The target is a bacterial transcriptional regulator of the HxlR family.

Target sequence: MKKQRKPSDFCCPVELTLNVIGGKWKSVILFYLINKGTLRFNEFRRLMPRITLQMLTNQLRELEVDGVVHREVYPQVPPKVEYSLTPFGKSLEPIILLMLEWGRRHEKRLLAGTGEGAEAPLEEMGAPVEVPVRPPRRAYPGRA

Starting minibinder sequence: MEEELSEEEKERRYREFERRLRKIEREYKKKYKKMSEEEKEEFEEMLYAYIYYVLDSLGRKGVNEEARRIWRKLLRRLR

Folding the sequences together gives this model.
Amino acid sequence: MKKQRKPSDFCCPVELTLNVIGGKWKSVILFYLINKGTLRFNEFRRLMPRITLQMLTNQLRELEVDGVVHREVYPQVPPKVEYSLTPFGKSLEPIILLMLEWGRRHEKRLLAGTGEGAEAPLEEMGAPVEVPVRPPRRAYPGRA
Amino acid sequence: MEEELSEEEKERRYREFERRLRKIEREYKKKYKKMSEEEKEEFEEMLYAYIYYVLDSLGRKGVNEEARRIWRKLLRRLR
Repeated sequence: MKKQRKPSDFCCPVELTLNVIGGKWKSVILFYLINKGTLRFNEFRRLMPRITLQMLTNQLRELEVDGVVHREVYPQVPPKVEYSLTPFGKSLEPIILLMLEWGRRHEKRLLAGTGEGAEAPLEEMGAPVEVPVRPPRRAYPGRA
Repeated sequence: MEEELSEEEKERRYREFERRLRKIEREYKKKYKKMSEEEKEEFEEMLYAYIYYVLDSLGRKGVNEEARRIWRKLLRRLR
């Protein structure tokens, strides 16, 4: 059974983007794929240790359905399941990198707001918080 | 695109999948116990992803619940 999507079903093209990358994990998954190229399923688990197996499969499947992620299965023993960005998915890179940059720039302010009412900008530049990943040739190794 | 597998083809592929799981069990019966904890974790997670993939490709409902059930059963036999 085919579903048809009507142009009037959204109020703003940003909503179309959010339908693809919104939610708790999808933008982070996309960042790691941009950064690493190809990842095996268990490598996501190491990068995001709090994600459950069920949530990870659901998130990756939705990205695959949206045409953003490619799943490749290698018929060996044991089989391997790998994920990479499609050409369409790669077009999201500028958006994902801007999300990373904004988060990095305001990290102290955003973290302070979780338990404080302080309005002053955070001035301390502590050591970057590294995400435990194999380092790519990228400028953003983690939280600043 | 639409997936247009007949029920007969779905059943054939599922039987093939079951045969592959039995092969994995046979080949890894002794190997699994000799793996490090890190190797076990990697093996277990890749198995989950594979089982999920097969069930999803067959248009099954409740794929995560079914995958988890098959996965746990296989792991109990390896342990």

All structures and outcomes described here are computational predictions, and none has been confirmed by experiment.

## Design 1: positions 31, 45 and 53

The binder receives arginine in place of Lys31, aspartate in place of Glu45 and serine in place of Tyr53. This variant is predicted to bind better than the starting design and becomes the current lead. In helix 2, Asp45 keeps the glutamate's contacts with the target's Arg45 and Leu53, adding contacts with Phe41 and Asn42 and a salt bridge to Arg143. Ser53 trades the tyrosine's packing against target Val73 for a hydrogen bond to target Arg71. Position 31, in helix 1, has no lasting contact either way. The shorter side chains may let helix 2 sit more snugly, but no single substitution can be credited.

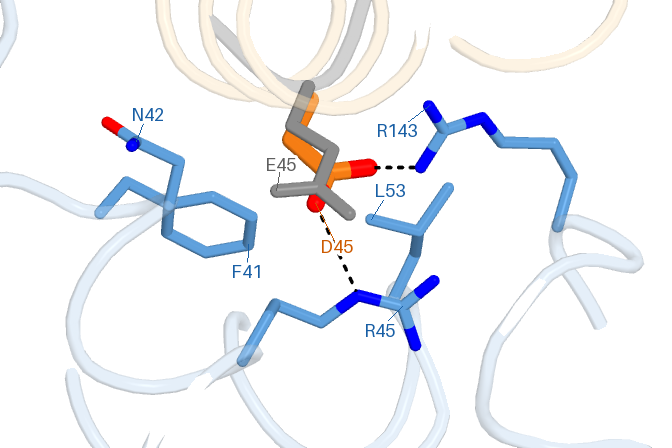
Aspartate in place of Glu45 beside target Phe41, Asn42, Arg45, Leu53 and Arg143, with the old side chain gray, the new one orange and target residues blue. Here and below, any dashes link polar atoms that lie close in one sampled model; some don't hold up in repeat predictions, and the text doesn't count them.

## Design 2: position 68

Once glutamate is put in place of Arg68 in helix 3, the predicted interaction is essentially preserved, and the current lead stands. The arginine's hydrogen bond to target Gln54 disappears with nothing to replace it, which suggests that it contributes little.

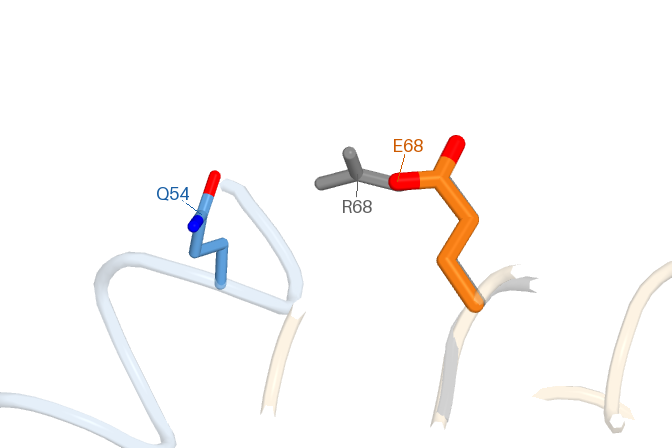
Glutamate in place of Arg68, shown with target Gln54.

## Design 3: position 42

With serine in place of Glu42 in helix 2, modelled binding moves neither up nor down, so the substitution is not kept. A salt bridge to target Arg46 gives way to contact with target Asn42. The bridge appears dispensable, as exposed ion pairs often are.

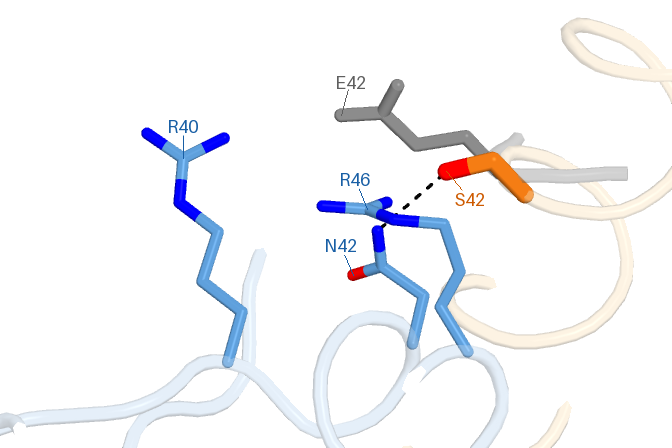
Serine in place of Glu42, with target Arg40, Asn42 and Arg46.

## Design 4: positions 41, 53 and 71

The variant with glutamine in place of Glu41, asparagine in place of Ser53 and phenylalanine in place of Trp71 is predicted to bind far worse and is discarded. Asn53 keeps the hydrogen bond to target Arg71 and adds one to Tyr83. However, Gln41 loses the glutamate's hold on target Arg143, and the smaller Phe71 in helix 3 no longer reaches target Leu53. These losses may outweigh the new bond, though their shares cannot be separated.

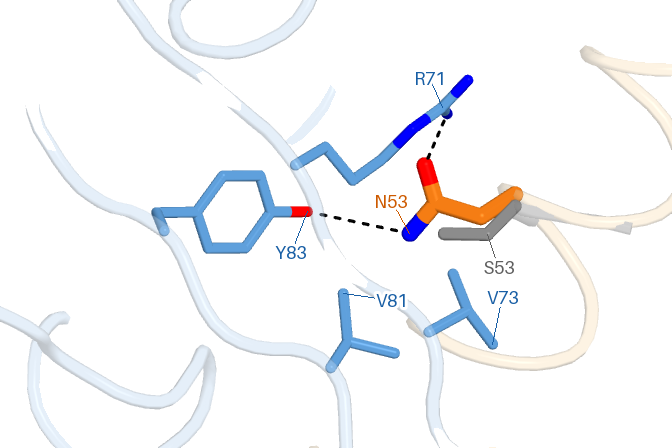
Asparagine in place of Ser53, with target Arg71, Val73, Val81 and Tyr83.

## Design 5: position 42

Arginine in place of Glu42 leaves the computed interaction much as it is in the current lead, which is retained. Like serine, arginine gives up the bridge to target Arg46 and rests against target Asn42. Tolerance of a charge reversal supports the inference that this position is permissive.

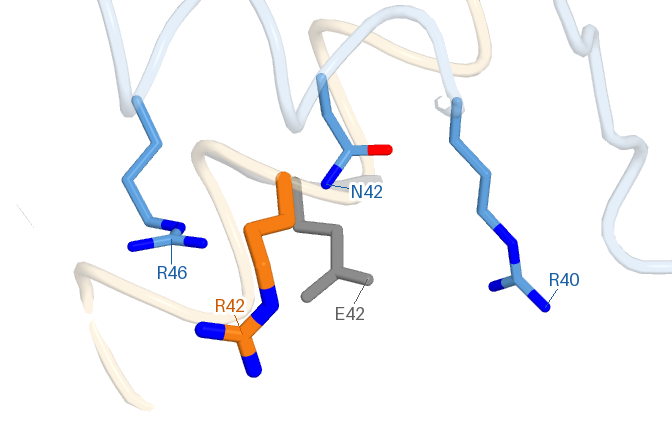
Arginine in place of Glu42, with target Arg40, Asn42 and Arg46.

## Design 6: position 47

With isoleucine in place of Leu47 in helix 2, predicted binding shows no clear movement, and leucine stays. Both isomers lie against Pro79 in a target loop, so this nonpolar contact seems indifferent to where the side chain branches.

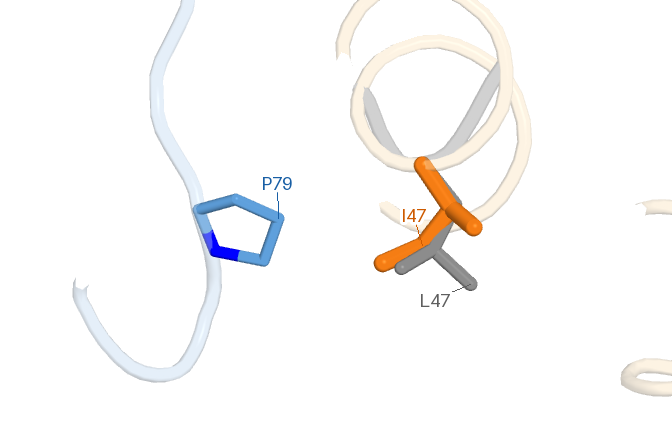
Isoleucine in place of Leu47, beside target Pro79.

## Design 7: positions 44, 52 and 53

For proline in place of Glu44, arginine in place of Tyr52 and methionine in place of Ser53, the modelled interface is far weaker, and none is kept. Arg52 gains hydrogen bonds to target Thr57 and Asn58, while Met53 exchanges the hydrogen bond to target Arg71 for contact with Val73. Pro44 loses a salt bridge to target Arg143 and, lacking a backbone amide hydrogen, may distort helix 2. Such distortion could explain why the binder's Lys23, Tyr28 and Leu47 lose contacts with the target's loop at Val77 to Pro79.

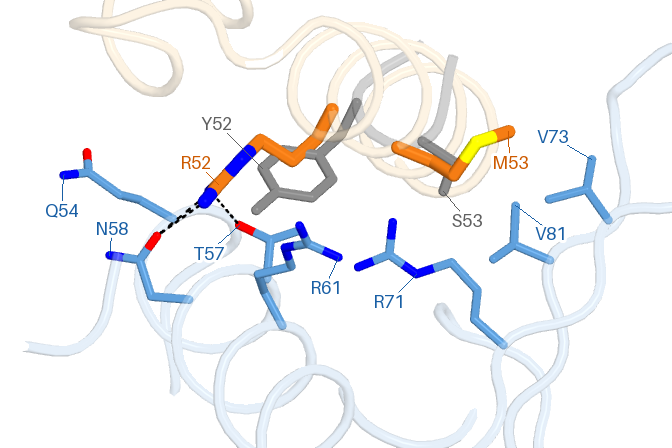
Arginine in place of Tyr52 and methionine in place of Ser53, with target residues including Thr57, Asn58, Arg71 and Val73.

## Design 8: position 64

Once glutamate is put in place of Asn64 in helix 3, the predicted interaction is undermined, and the current lead stands. Asparagine lies against target Gln54 and hydrogen-bonds to Thr57 and Asn58, whereas glutamate only grazes Gln54 and Asn58. A short amide that can both donate and accept hydrogen bonds probably suits this polar helical patch better than a carboxylate, which can only accept them.

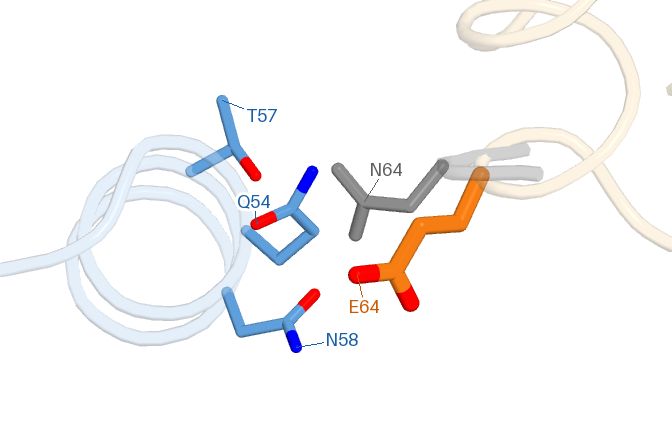
Glutamate in place of Asn64, with target Gln54, Thr57 and Asn58.

## Design 9: positions 42, 44 and 64

With valine in place of Glu42, arginine in place of Glu44 and aspartate in place of Asn64, modelled binding moves downward, and the variant is set aside. Asp64 keeps the hydrogen bond to target Asn58 but not that to Thr57, consistent with a preference for the amide. Val42 and Arg44 also forfeit salt bridges to target Arg46 and Arg143, respectively, so position 64 need not be the sole cause.

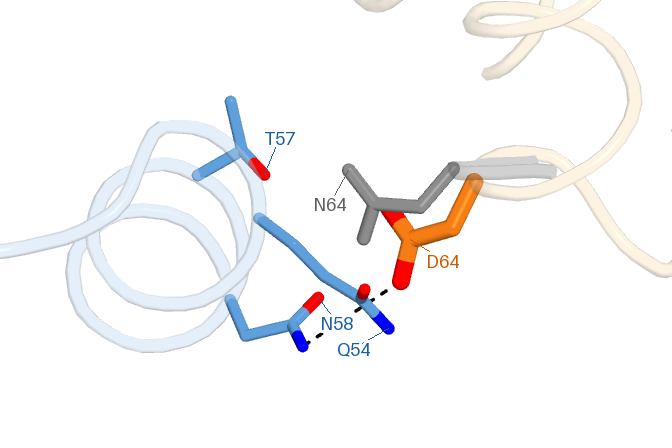
Aspartate in place of Asn64, with target Gln54, Thr57 and Asn58.

## Design 10: positions 42, 45 and 71

The variant with arginine in place of Glu42, glutamate in place of Asp45 and tyrosine in place of Trp71 is expected to bind far worse and is dropped. Glu45 still pairs with target Arg45 but loses Phe41 and Arg143, and Tyr71 loses target Leu53. Arg42 now sits close to the like-charged target Arg46. Since that substitution is neutral alone, the other two, or the combination, are more likely responsible.

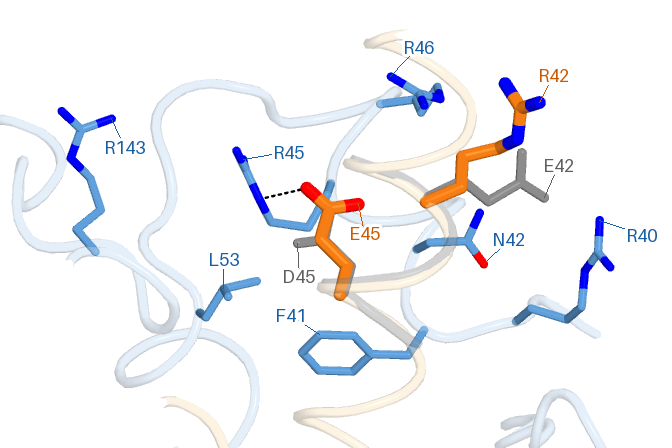
Glutamate in place of Asp45 and arginine in place of Glu42, with target residues including Phe41, Arg45, Arg46 and Arg143.

## Design 11: position 52

Leucine in place of Tyr52 in helix 2 severely undermines the predicted interaction, so tyrosine is retained. Both side chains touch target Thr57, but the binder's Asn64 loses its hydrogen bond to that threonine. The aromatic ring may help hold this part of the interface in register, although the contacts do not fully explain so large a loss.

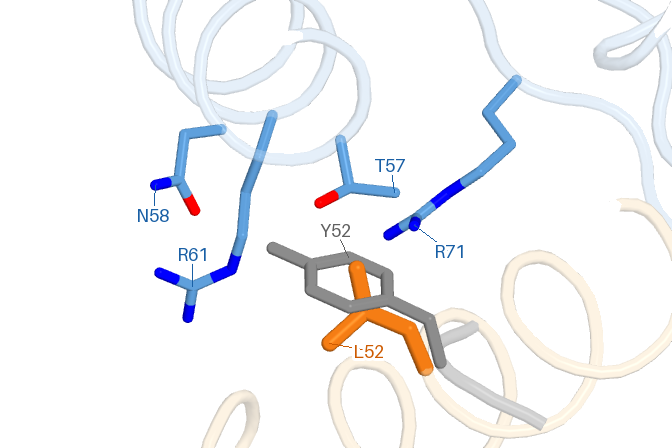
Leucine in place of Tyr52, with target Thr57, Asn58, Arg61 and Arg71.

## Design 12: position 46

With aspartate in place of Met46 in helix 2, modelled binding moves upward, and this variant becomes the current lead. Methionine lies against the target's Arg40, Pro79, Lys80 and Val81, whereas aspartate forms a salt bridge with Arg40 and a hydrogen bond to the backbone of Asn42. The binder's Glu42 also switches its bridge from target Arg46 to Arg40, and Asp45 gains a hydrogen bond to target Asn42. This polar network apparently outweighs the lost packing, including that of binder Leu47 against target Pro79.

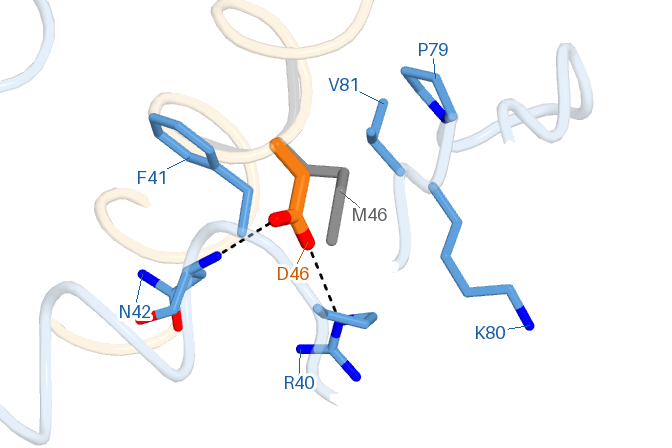
Aspartate in place of Met46, with target Arg40, Phe41, Asn42, Pro79, Lys80 and Val81.

## Design 13: positions 41, 43 and 45

For alanine in place of Glu41, glycine in place of Phe43 and asparagine in place of Asp45, predicted binding is far worse than in the new lead, and none is kept. Position 41 only brushes target Asn42 before and after. Asn45 still hydrogen-bonds to that residue but loses target Phe41 and, being uncharged, the salt bridge to Arg45. Gly43 removes the ring that meets target Pro78 and may loosen helix 2, while the binder's Ile24 and Tyr28 leave target Val77. Both the polar network and the loop contacts thus suffer.

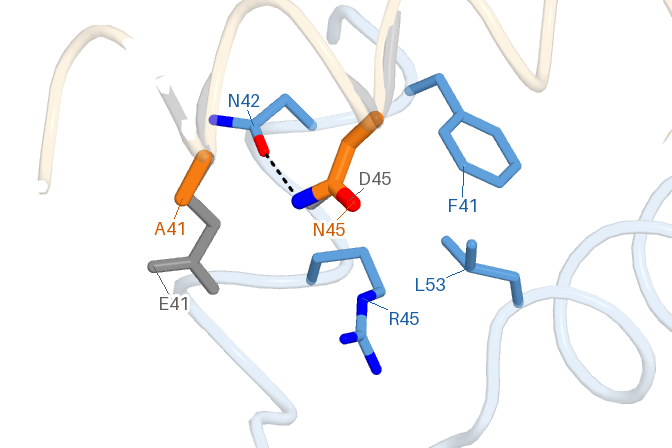
Asparagine in place of Asp45 and alanine in place of Glu41, with target Phe41, Asn42, Arg45 and Leu53.

## Design 14: positions 23, 45 and 53

Once the binder carries arginine in place of Lys23, glutamate in place of Asp45 and tyrosine in place of Ser53, the computed interaction is greatly weakened, and the current lead stands. The binder shifts on the target. Glu45 leaves the target's Phe41, Asn42 and Arg45 for Pro78, Tyr53 loses target Arg71, and Arg23 and Glu27 in helix 1 lose target Val77. Glu45 and Tyr53 both make contacts in the starting design, so their bulk may be harder to accommodate alongside Asp46 or Arg23.

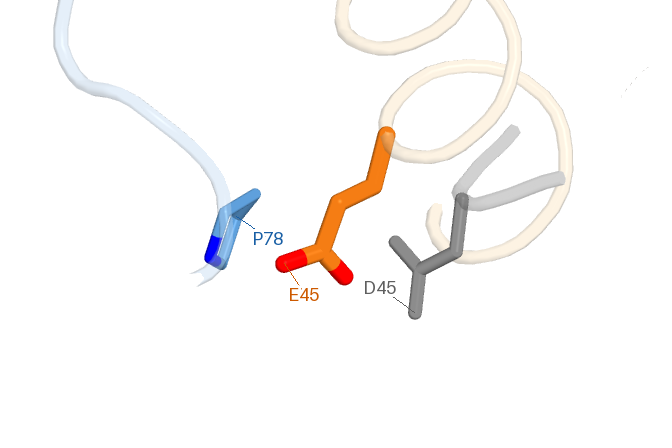
Glutamate in place of Asp45 near target Pro78, with the old binder laid onto the new pose.

## Design 15: position 49

With tryptophan in place of Ala49 in helix 2, predicted binding falls steeply, and alanine stays. Tryptophan keeps alanine's contacts with the target's Phe41 and Val81, also reaching Arg71 and hydrogen-bonding to Tyr83. Yet the binder is displaced, and in helix 1 its Arg20, Ile24 and Glu27 lose target Pro75, Pro79 and Val77, respectively. The indole probably exceeds the available space, so that its local gains cost the wider fit.

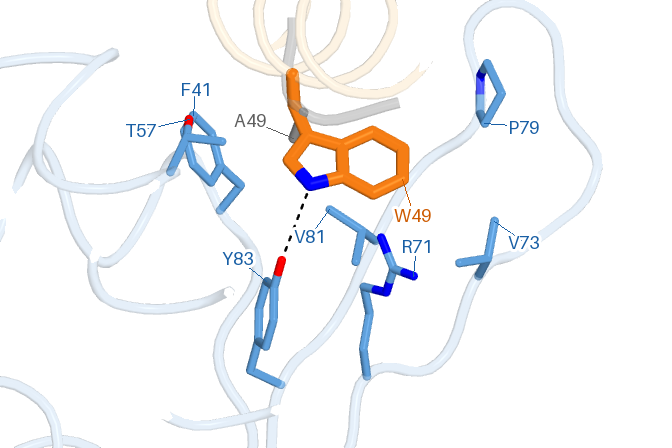
Tryptophan in place of Ala49, with target residues including Phe41, Arg71, Val81 and Tyr83.

## Design 16: positions 23, 46 and 71

The variant with arginine in place of Lys23, methionine in place of Asp46 and tyrosine in place of Trp71 is predicted to bind far worse and is not pursued. Met46 regains nonpolar contacts but surrenders the salt bridge to target Arg40, and both it and Asp45 lose hydrogen bonds to target Asn42. Undoing the gain of design 12 plausibly explains part of the loss. Arg23 also has only slight contact with target Val77, while Tyr71 here still reaches target Leu53.

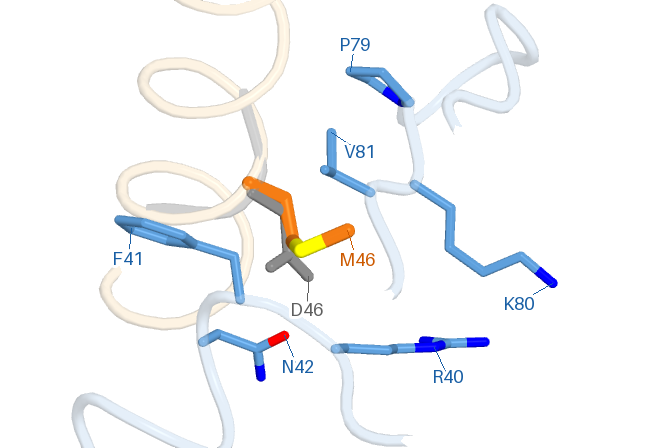
Methionine in place of Asp46, with target Arg40, Phe41, Asn42, Pro79, Lys80 and Val81.

## Design 17: positions 45, 56 and 68

Lysine in place of Asp45, glutamine in place of Asp56 and tyrosine in place of Arg68 sharply undermine the predicted interaction, and the current lead is retained. No reliable binding arrangement emerges, so the new contacts are unknown. In the lead, Asp45 pairs with target Arg45, and Asp56 in helix 2 with target Arg61 and Arg71. Reversing one charge and removing the other probably matters more than losing the bond from Arg68 to target Gln54, which appears expendable in design 2.

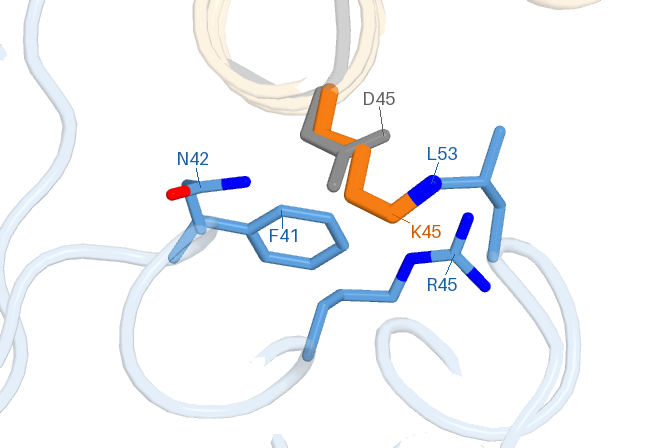
Lysine in place of Asp45 near target Phe41, Asn42, Arg45 and Leu53, with the variant laid onto the earlier design's pose.

## Design 18: position 48

With arginine in place of Tyr48 in helix 2, modelled binding drops markedly, so tyrosine is kept. Tyrosine spans the target's Leu53 and Thr57, whereas arginine touches only Leu53. The nearby binder Asp45 also loses its packing against target Phe41 and Arg45 and its hydrogen bond to Asn42. A flexible cation seems a poor replacement for a ring that covers this surface and may steady its neighbour.

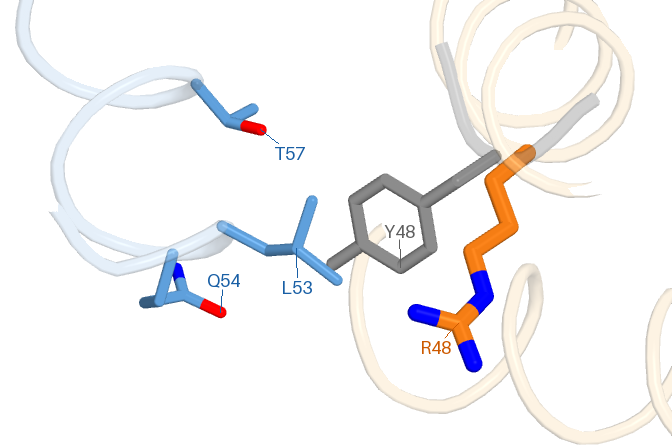
Arginine in place of Tyr48, with target Leu53, Gln54 and Thr57.

## Design 19: positions 27, 42 and 45

For glutamine in place of Glu27, leucine in place of Glu42 and methionine in place of Asp45, predicted binding is far worse, and the variant is discarded. Gln27 preserves the contact with target Val77. Leu42 and Met45 both touch target Asn42 but lose the salt bridges to Arg40 and Arg45, respectively, and binder Asp46 loses its bond to the Asn42 backbone. Given the earlier tolerance at position 42, the loss of Asp45 is the likelier cause, though it is not isolated.

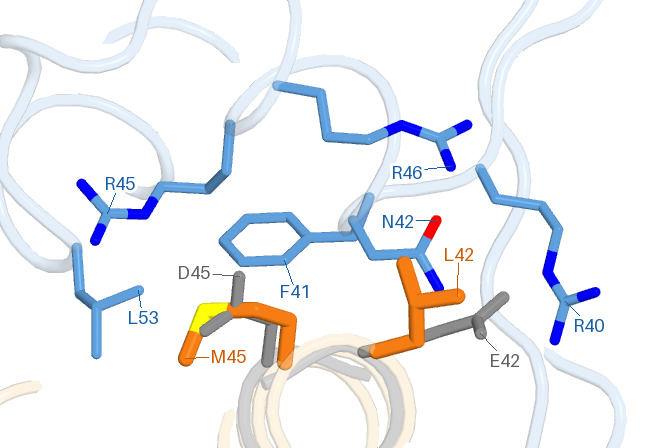
Methionine in place of Asp45 and leucine in place of Glu42, with target residues including Arg40, Phe41, Asn42 and Arg45.

## The final design and the target's preferences

The best design overall is design 12, which is predicted to bind far better than the start and has a confidently modelled interface. It carries arginine in place of Lys31, aspartate in place of both Glu45 and Met46, and serine in place of Tyr53.

Final sequence: MEEELSEEEKERRYREFERRLRKIEREYKKRYKKMSEEEKEEFEDDLYAYIYSVLDSLGRKGVNEEARRIWRKLLRRLR

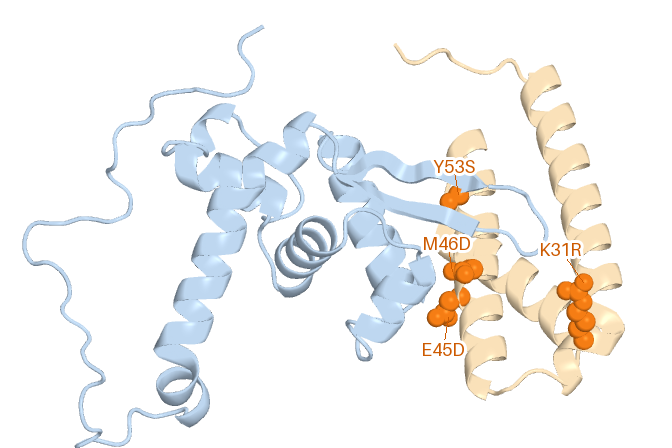
The whole final complex, with the target pale blue, the binder pale orange and the side chains that differ from the start as orange spheres.

The predictions favor a binder whose second helix presents short acidic side chains to the target's arginines. Asp46, the only substitution shown to help alone, engages target Arg40 and Asn42. Asp45 pairs with target Arg45, and Asp56 with target Arg61 and Arg71, although the evidence for these two, as for a small polar serine at position 53, comes from combined changes.

They also favor tyrosines at binder positions 48 and 52 over the target's Leu53 and Thr57, a small alanine at 49 against Phe41 and Val81, and asparagine at 64 for Thr57 and Asn58. The binder's first helix, Phe43 and Tyr50 cover the target loop from Pro75 to Pro79, and Trp71 meets target Leu53, contacts that seem worth preserving. Binder positions 42, 47 and 68 tolerate the single substitutions tried. The changes to avoid are bulk at 49, loss of the rings at 48 and 52, a carboxylate at 64 and, more tentatively, loss of the aspartates or the introduction of proline or glycine into helix 2.